The starting design is an antibody Fv that sits across strands and neighbouring loops of its target, a galactose-binding like protein from Polyporaceae.

Starting design: VH: EVQLVQSGAEVKKPGESLKISCKGSGYTFTDYYMHWVRQAPGQRLEWMGSIDTDDGKPAYNQKFKDRFVFSLDTSVSTAYLQISSLKAEDTAVYYCARDDGRNRFYWGQGTTVTVSS VL: DIQMTQSPSSVSASVGDRVTITCSASQGSLSVLNWYQQKPGKAPKLLIYHDDNLESGVPSRFSGSGSGTDFTLTISSLQPEDFATYYCQYIRGSDFTFGGGTKLEIK

Target, possibly a single domain of the protein: MGAIIVVNSSSSPIHVFVSKYSNSNGSDEWFTIAPGKRDSWSRNGWELVAFKNANDTDRAGKYVPVNTEVVFTDFARIAVN

Backbone model:
């Protein structure tokens, strides 16, 4: 078991979904990350990390392995570290 | 309402065994890891390990891989901690804790275990 | 194995004081830190999760800060009901390590 960490480096709240294909004991709901905050998901492999804004007019996603930090700056700039 | 209800206090002698139960309610039991945490009198909380409630696979803190066994009965939404060959140093409160999939623990009331001759 | 150093081990303060509790981890990558409050005879209760997120129903006088290996719990204006022991919990992969605890006494 490891982590997928998502960091909101933008000035707006973002909504984040992390799939739970690798961990049936994971949470796969949409969660809001406030500006400057971060959250962690327990996972065992590759997962989709999806982003949307509050009014659902922008969307983006990344497919990342476990033990990854995903840094959201805006919908065109999502770093996978 | 999410609740974890643990079995009652135990008084045991060295060399005996015990089995603590932790019954979850108000949520889908097989969707969330169950963790076990020990707190000896006046001591810090110690993470003992976890069990995947879907496939029953335990993971133990290295300190607790001998004499401590995690198990499940998913038909009654219950996790178990079994301790064999009890020692005086096993005297502690034992907690189960539900992990919400984001590493946030929500705790049972604890089970006090006393091991004395 | 990850080691946590939590300080102070105890603190005595007056109602209205600002109280600061610290935790330091021996390693600090791909990790999060939580804070729990434990009252005598009770199970721990989550206050702050993932470094600085306030748990639902927890008063806003509680806050978390820090990153990497050094983390702080702050109570901005101590209330009588805040008498308790506070624990940090450091989480990295499948390692879950608790700090030694800080007993907060109201004088």

All structures and binding effects here are model predictions, and experiments might show something different. Binder residues carry the prefix H: for the heavy chain or L: for the light chain, while target residues have no prefix. Numbering is sequential along each chain and follows no antibody scheme.

CDR-H1 and CDR-H2 gather around a target loop, with H:T30, H:Y33 and H:T53 hydrogen bonding to N25, and H:D54 to S24. CDR-H3 and the light chain share the strand running from K37 to S42. Along it, L:D52 pairs with K37, L:D51 with R38 and H:R102 with D39, while H:G101 and H:N103 hydrogen bond to S42. Each mutant is compared with the parent sequence, meaning the best design up to that point.

## Mutant 1: H:R102->P

The predicted effect of H:R102->P on affinity is detrimental. In CDR-H3, the arginine lies against the aromatic residues F31 and W41 and forms a salt bridge with D39. Proline keeps the aromatic contacts but has no charge to offer D39. The hydrogen bonds from H:G101 to S42 and L:H50 to S40 are among the other losses. New contacts from CDR-H1 and CDR-H2 apparently cannot make up for a looser hold on the strand.

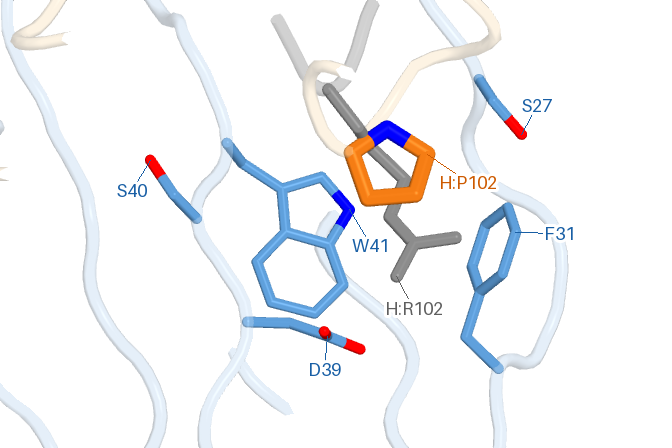
H:R102->P is shown with the old side chain in gray, the new one in orange and target residues, including F31, D39 and W41, in blue. Throughout, dashed lines are the polar contacts of just the one model drawn; the text counts only contacts that most of the models share.

## Mutant 2: L:V32->Y

L:V32->Y makes predicted binding much weaker. This CDR-L1 valine rests against S40, and with tyrosine in its place the binder cannot be positioned reliably. The large ring may not fit a space suited to valine, though there are no dependable new contacts to confirm this.

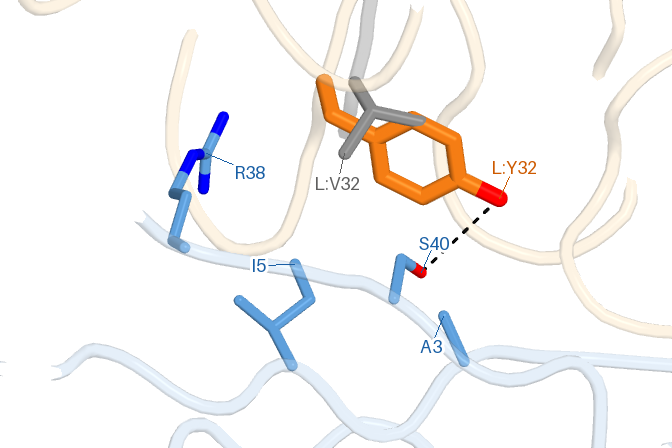
L:V32->Y is shown with target residues A3, I5, R38 and S40.

## Mutant 3: L:D51->P

In the model, L:D51->P renders the binder less sticky toward the target. The CDR-L2 aspartate forms a salt bridge with R38, whereas proline merely leans against it. Hydrogen bonds from L:S31 to R38 and L:H50 to S40 also disappear. Both the missing charge and proline's restricted backbone could contribute.

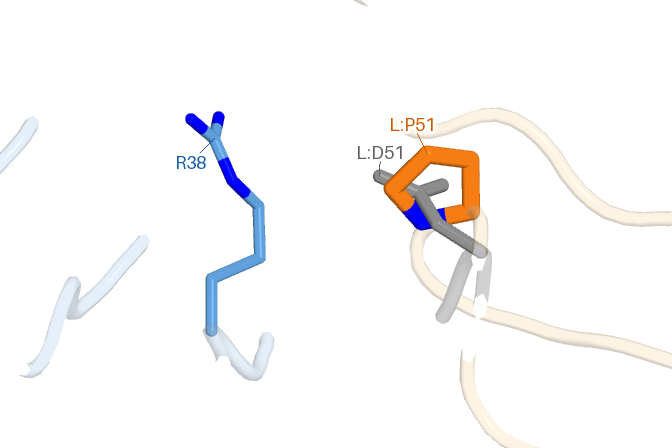
L:D51->P appears beside target residue R38.

## Mutant 4: H:R102->D

The computed effect of H:R102->D on affinity is severely detrimental. No trustworthy arrangement of the complex emerges. Aspartate would put a negative charge where arginine pairs with D39, and it lacks the long side chain that reaches F31 and W41, so repulsion and lost packing are both plausible causes.

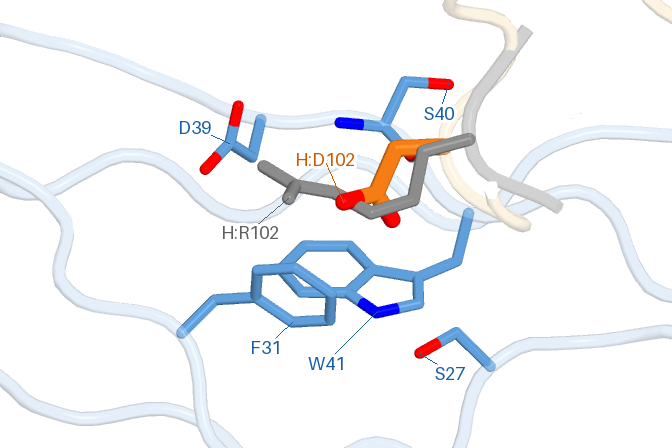
H:R102->D is drawn with target residues including F31, D39 and W41.

## Mutant 5: H:Y33->D

H:Y33->D is predicted to make binding much weaker. The CDR-H1 tyrosine lies against M1 and N25, and its backbone hydrogen bonds to N25. Aspartate still bonds to N25, but the backbones of H:T30 and H:T53 no longer do. This suggests that a carboxylate here upsets the network around that target residue.

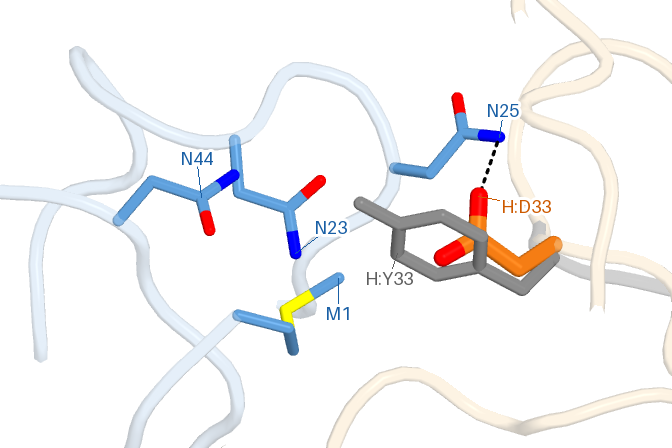
H:Y33->D is shown among target residues M1, N23, N25 and N44.

## Mutant 6: H:Y33->S

As modelled, H:Y33->S leaves the binder about as sticky as before. Serine gives up the contact with M1 but still touches N25 and keeps the backbone hydrogen bond to it. The ring therefore seems dispensable, which points to aspartate's charge or bonding geometry as the trouble in the previous mutant. The parent sequence keeps tyrosine.

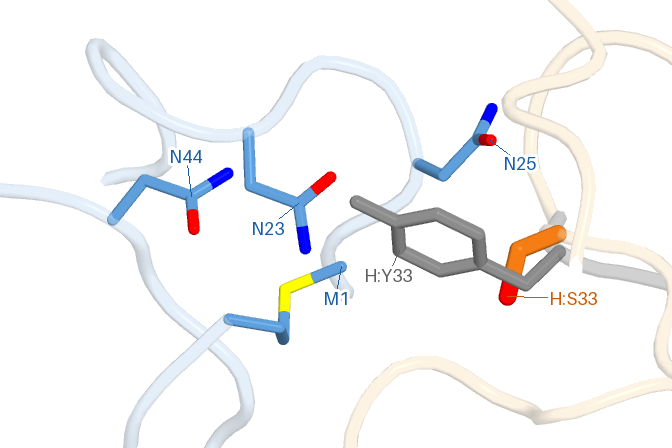
H:Y33->S appears with target residues M1, N23, N25 and N44.

## Mutant 7: H:R102->S

For H:R102->S, the expected effect on affinity is strongly detrimental. As with aspartate, the complex cannot be modelled with confidence. Serine is neutral, so repulsion from D39 cannot be the whole explanation at this position. Proline retains packing against F31 and W41 and suffers less, suggesting that arginine's packing matters alongside its charge.

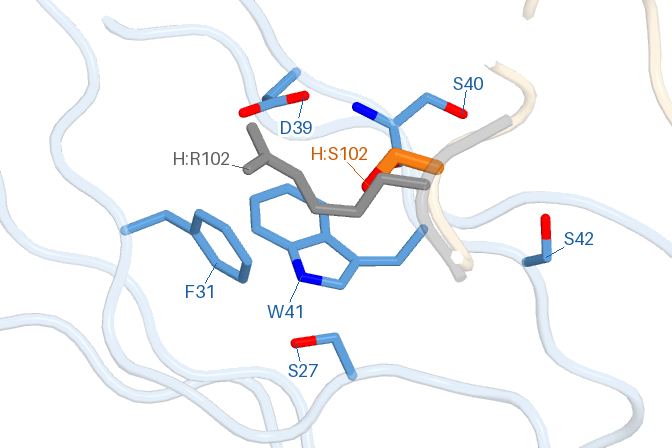
H:R102->S is shown with target residues including F31, D39, W41 and S42.

## Mutant 8: L:L30->W

L:L30->W makes no appreciable difference to predicted binding. The CDR-L1 leucine touches N67 and T68, while tryptophan settles against E69 and N81. Unlike tyrosine at L:32, a large ring here seems to find room, trading one patch of surface for another. The substitution is not kept.

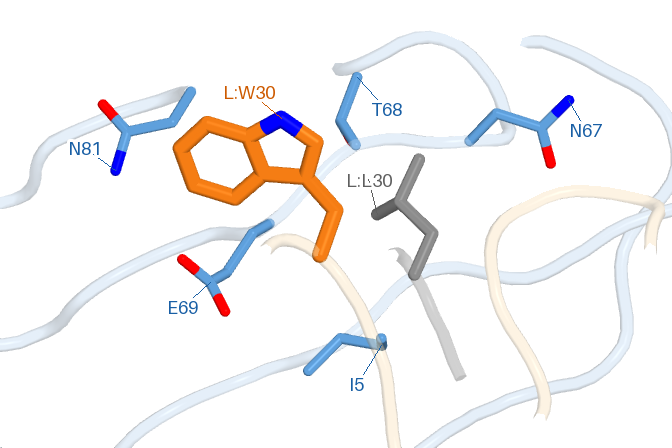
L:L30->W is drawn with target residues including N67, T68, E69 and N81.

## Mutant 9: H:D100->N

H:D100->N is expected to render the binder neither noticeably more nor less sticky. The CDR-H3 aspartate only grazes S27, and asparagine forms a backbone-to-backbone hydrogen bond with it. H:Y33 also gains a bond to N23. Added hydrogen bonds need not bring a net gain, since polar groups give up water to form them. The parent sequence is unchanged.

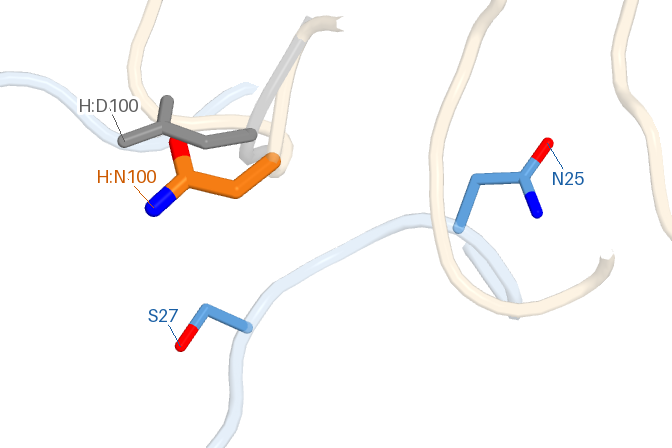
H:D100->N appears near target residues N25 and S27.

## Mutant 10: L:S31->G

The predicted effect of L:S31->G on affinity is beneficial. This CDR-L1 position hydrogen bonds to R38 through its backbone, and glycine does so too. The differences lie elsewhere: H:H35 now touches M1, H:N103 rests against S40, and the backbone of H:R102 bonds to S42. Meanwhile L:L30 leaves N67 and T68, and L:D52 loses its backbone bond to K37.

Glycine allows backbone shapes that other residues resist, and may let the Fv settle with its heavy chain better seated. This mutant becomes the parent sequence.

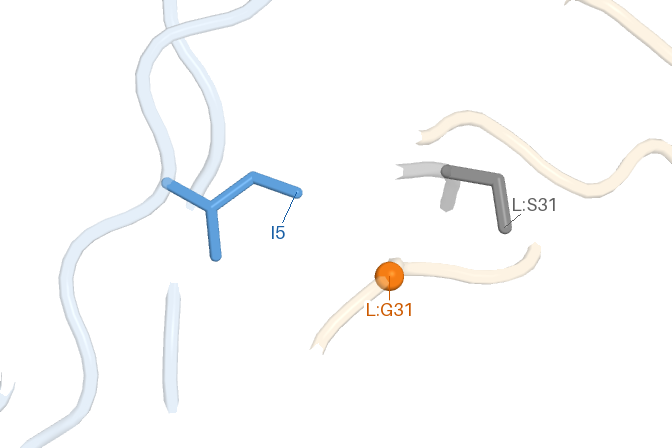
L:S31->G is shown with target residue I5.

## Mutant 11: L:H50->N

L:H50->N makes computed binding weaker. The CDR-L2 histidine lies across D39 and S40, hydrogen bonding to D39 and to the backbone of S40. Asparagine holds only D39. H:N103 also loses its packing against S40, and L:V32 parts from I5 and S40, so the cost may come from a wider loosening of this patch.

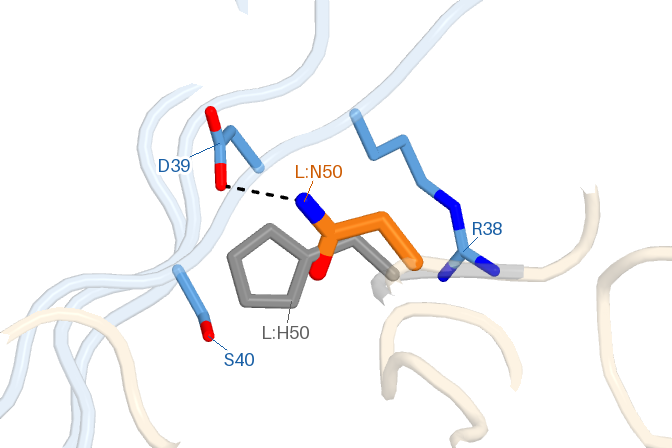
L:H50->N is drawn beside target residues R38, D39 and S40.

## Mutant 12: L:G93->L

In the model, L:G93->L renders the binder stickier toward the target. In the parent sequence, this CDR-L3 glycine makes a backbone-to-backbone hydrogen bond with A3. Leucine exchanges that for packing against N67. In addition, H:N103 bonds to the backbone of G2, L:L30 returns to T68, and L:D52 regains its backbone bond to K37, although CDR-L1 gives up some contact with R38 and H:Y33 leaves S42.

Leucine probably covers surface that glycine cannot reach, and the accompanying shifts may help too. The parent sequence now carries L:S31->G/L:G93->L.

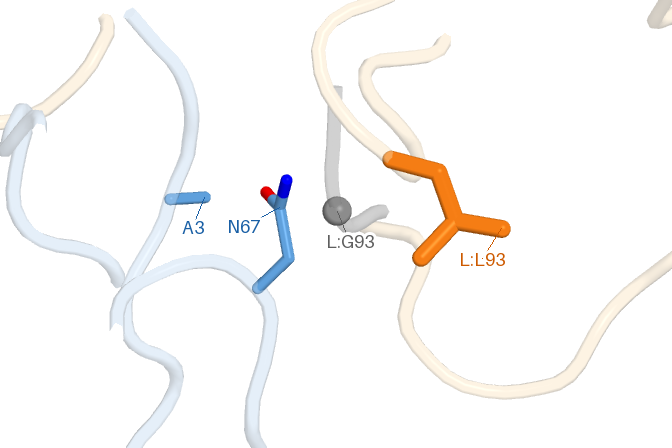
L:G93->L appears with target residues A3 and N67.

## Mutant 13: L:D52->R

Essentially no effect on affinity is expected from L:D52->R. The CDR-L2 aspartate engages K37 through a salt bridge, packing and a backbone hydrogen bond. Arginine instead bonds to the backbone of G36, while L:V32 gains contact with R38. Tolerance of a charge reversal suggests that the K37 pairing is replaceable. Aspartate stays in the parent sequence.

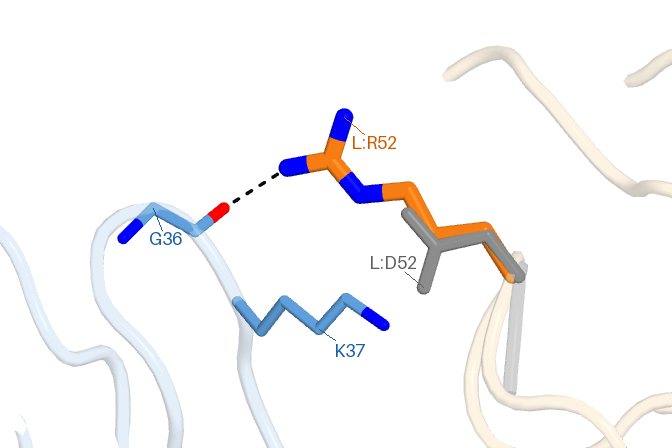
L:D52->R is shown near target residues G36 and K37.

## Mutant 14: H:D100->P

H:D100->P makes modelled binding much weaker. Like asparagine, proline turns a glancing contact with S27 into a backbone hydrogen bond, so that bond does not explain the result. Further along CDR-H3, the bonds from the H:R102 backbone to S42 and from H:N103 to G2 are lost. Proline's rigid ring probably reshapes the loop, at a cost that new contacts, including a salt bridge from H:R104 to D39, do not repay.

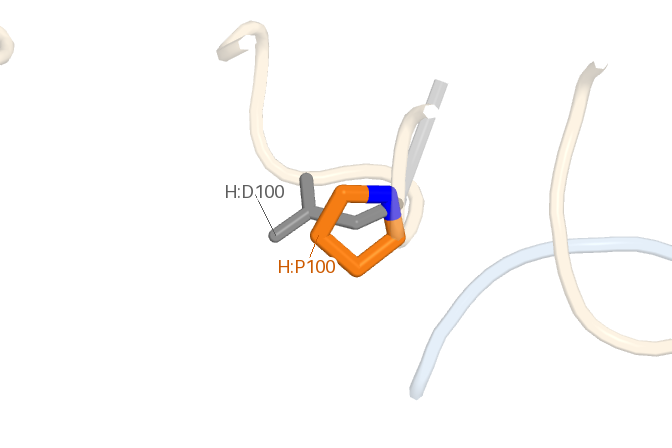
H:D100->P is shown with no target residue close enough to be drawn.

## Mutant 15: H:D99->N

H:D99->N is predicted to render the binder far less sticky toward the target. Both aspartate and asparagine hydrogen bond to S42 from this CDR-H3 position, so the direct contact offers no explanation. However, the same H:R102 and H:N103 bonds vanish as with H:D100->P, along with the H:T53 backbone bond to N25, while new bonds form to N44 and S42. The carboxylate may help organize the loop in a way that a neutral amide cannot.

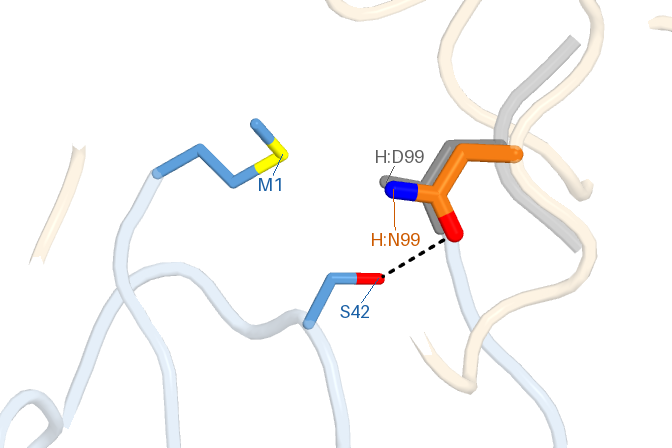
H:D99->N is drawn with target residues M1 and S42.

## Mutant 16: L:H50->T

Little or no effect on affinity is expected from L:H50->T, and it is not carried forward. Threonine sits against R38 and D39, without histidine's hydrogen bonds to D39 and S40, and H:N103 again loses its packing against S40. Those interactions thus seem replaceable. Threonine may fare better than asparagine because it adds contact with R38 and leaves the packing of L:V32 intact.

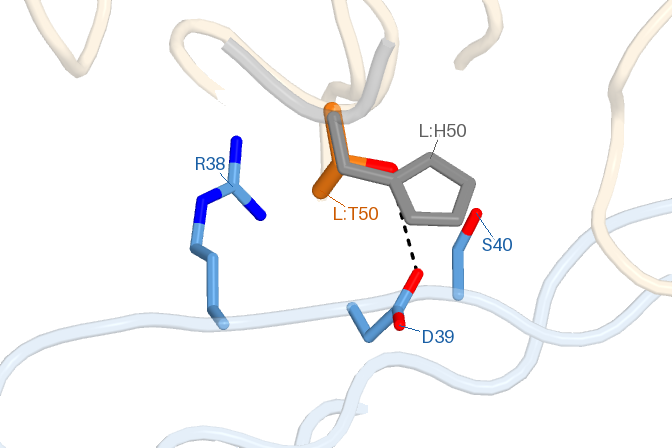
L:H50->T appears beside target residues R38, D39 and S40.

## The resulting design

The best design carries L:S31->G/L:G93->L. It is predicted to bind far better than the starting design, and its interface is modelled with confidence.

Final sequence: VH: EVQLVQSGAEVKKPGESLKISCKGSGYTFTDYYMHWVRQAPGQRLEWMGSIDTDDGKPAYNQKFKDRFVFSLDTSVSTAYLQISSLKAEDTAVYYCARDDGRNRFYWGQGTTVTVSS VL: DIQMTQSPSSVSASVGDRVTITCSASQGSLGVLNWYQQKPGKAPKLLIYHDDNLESGVPSRFSGSGSGTDFTLTISSLQPEDFATYYCQYIRLSDFTFGGGTKLEIK

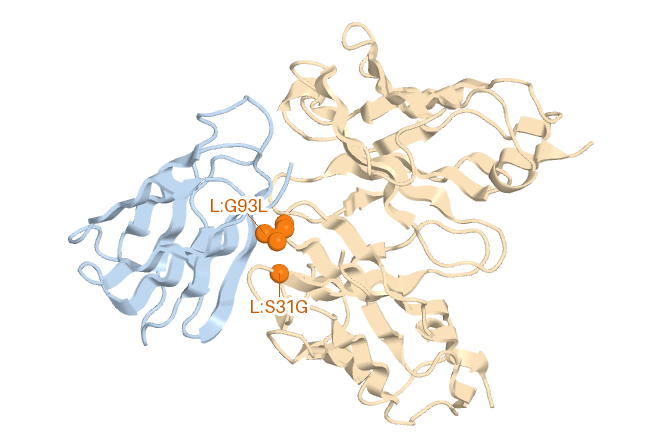
The whole final complex shows the target in pale blue and the binder in pale orange, with orange spheres marking L:S31->G/L:G93->L.

## What this target wants from a binder

The predictions favor a binder that holds the target strand from R38 to S42 while preserving the hydrogen bonds around N25. In CDR-H3, they favor aspartate at H:99 and a long, positive side chain at H:102, where arginine pairs with D39 and lies against F31. In the light chain, they favor an acidic residue at L:51 facing R38, a compact hydrophobic residue at L:32 against I5 and S40, glycine at L:31, and leucine at L:93 against N67.

There is more latitude elsewhere. Serine at H:33, asparagine at H:100, tryptophan at L:30, threonine at L:50 and arginine at L:52 each leave predicted binding about the same, though they have not been tried together.

The predictions argue against short side chains at H:102, removing the charge at H:99, aspartate at H:33, a bulky ring at L:32, asparagine at L:50, and proline at H:100 or L:51. Across these positions, the favored residue tends to be one that also keeps its neighbours seated on the target.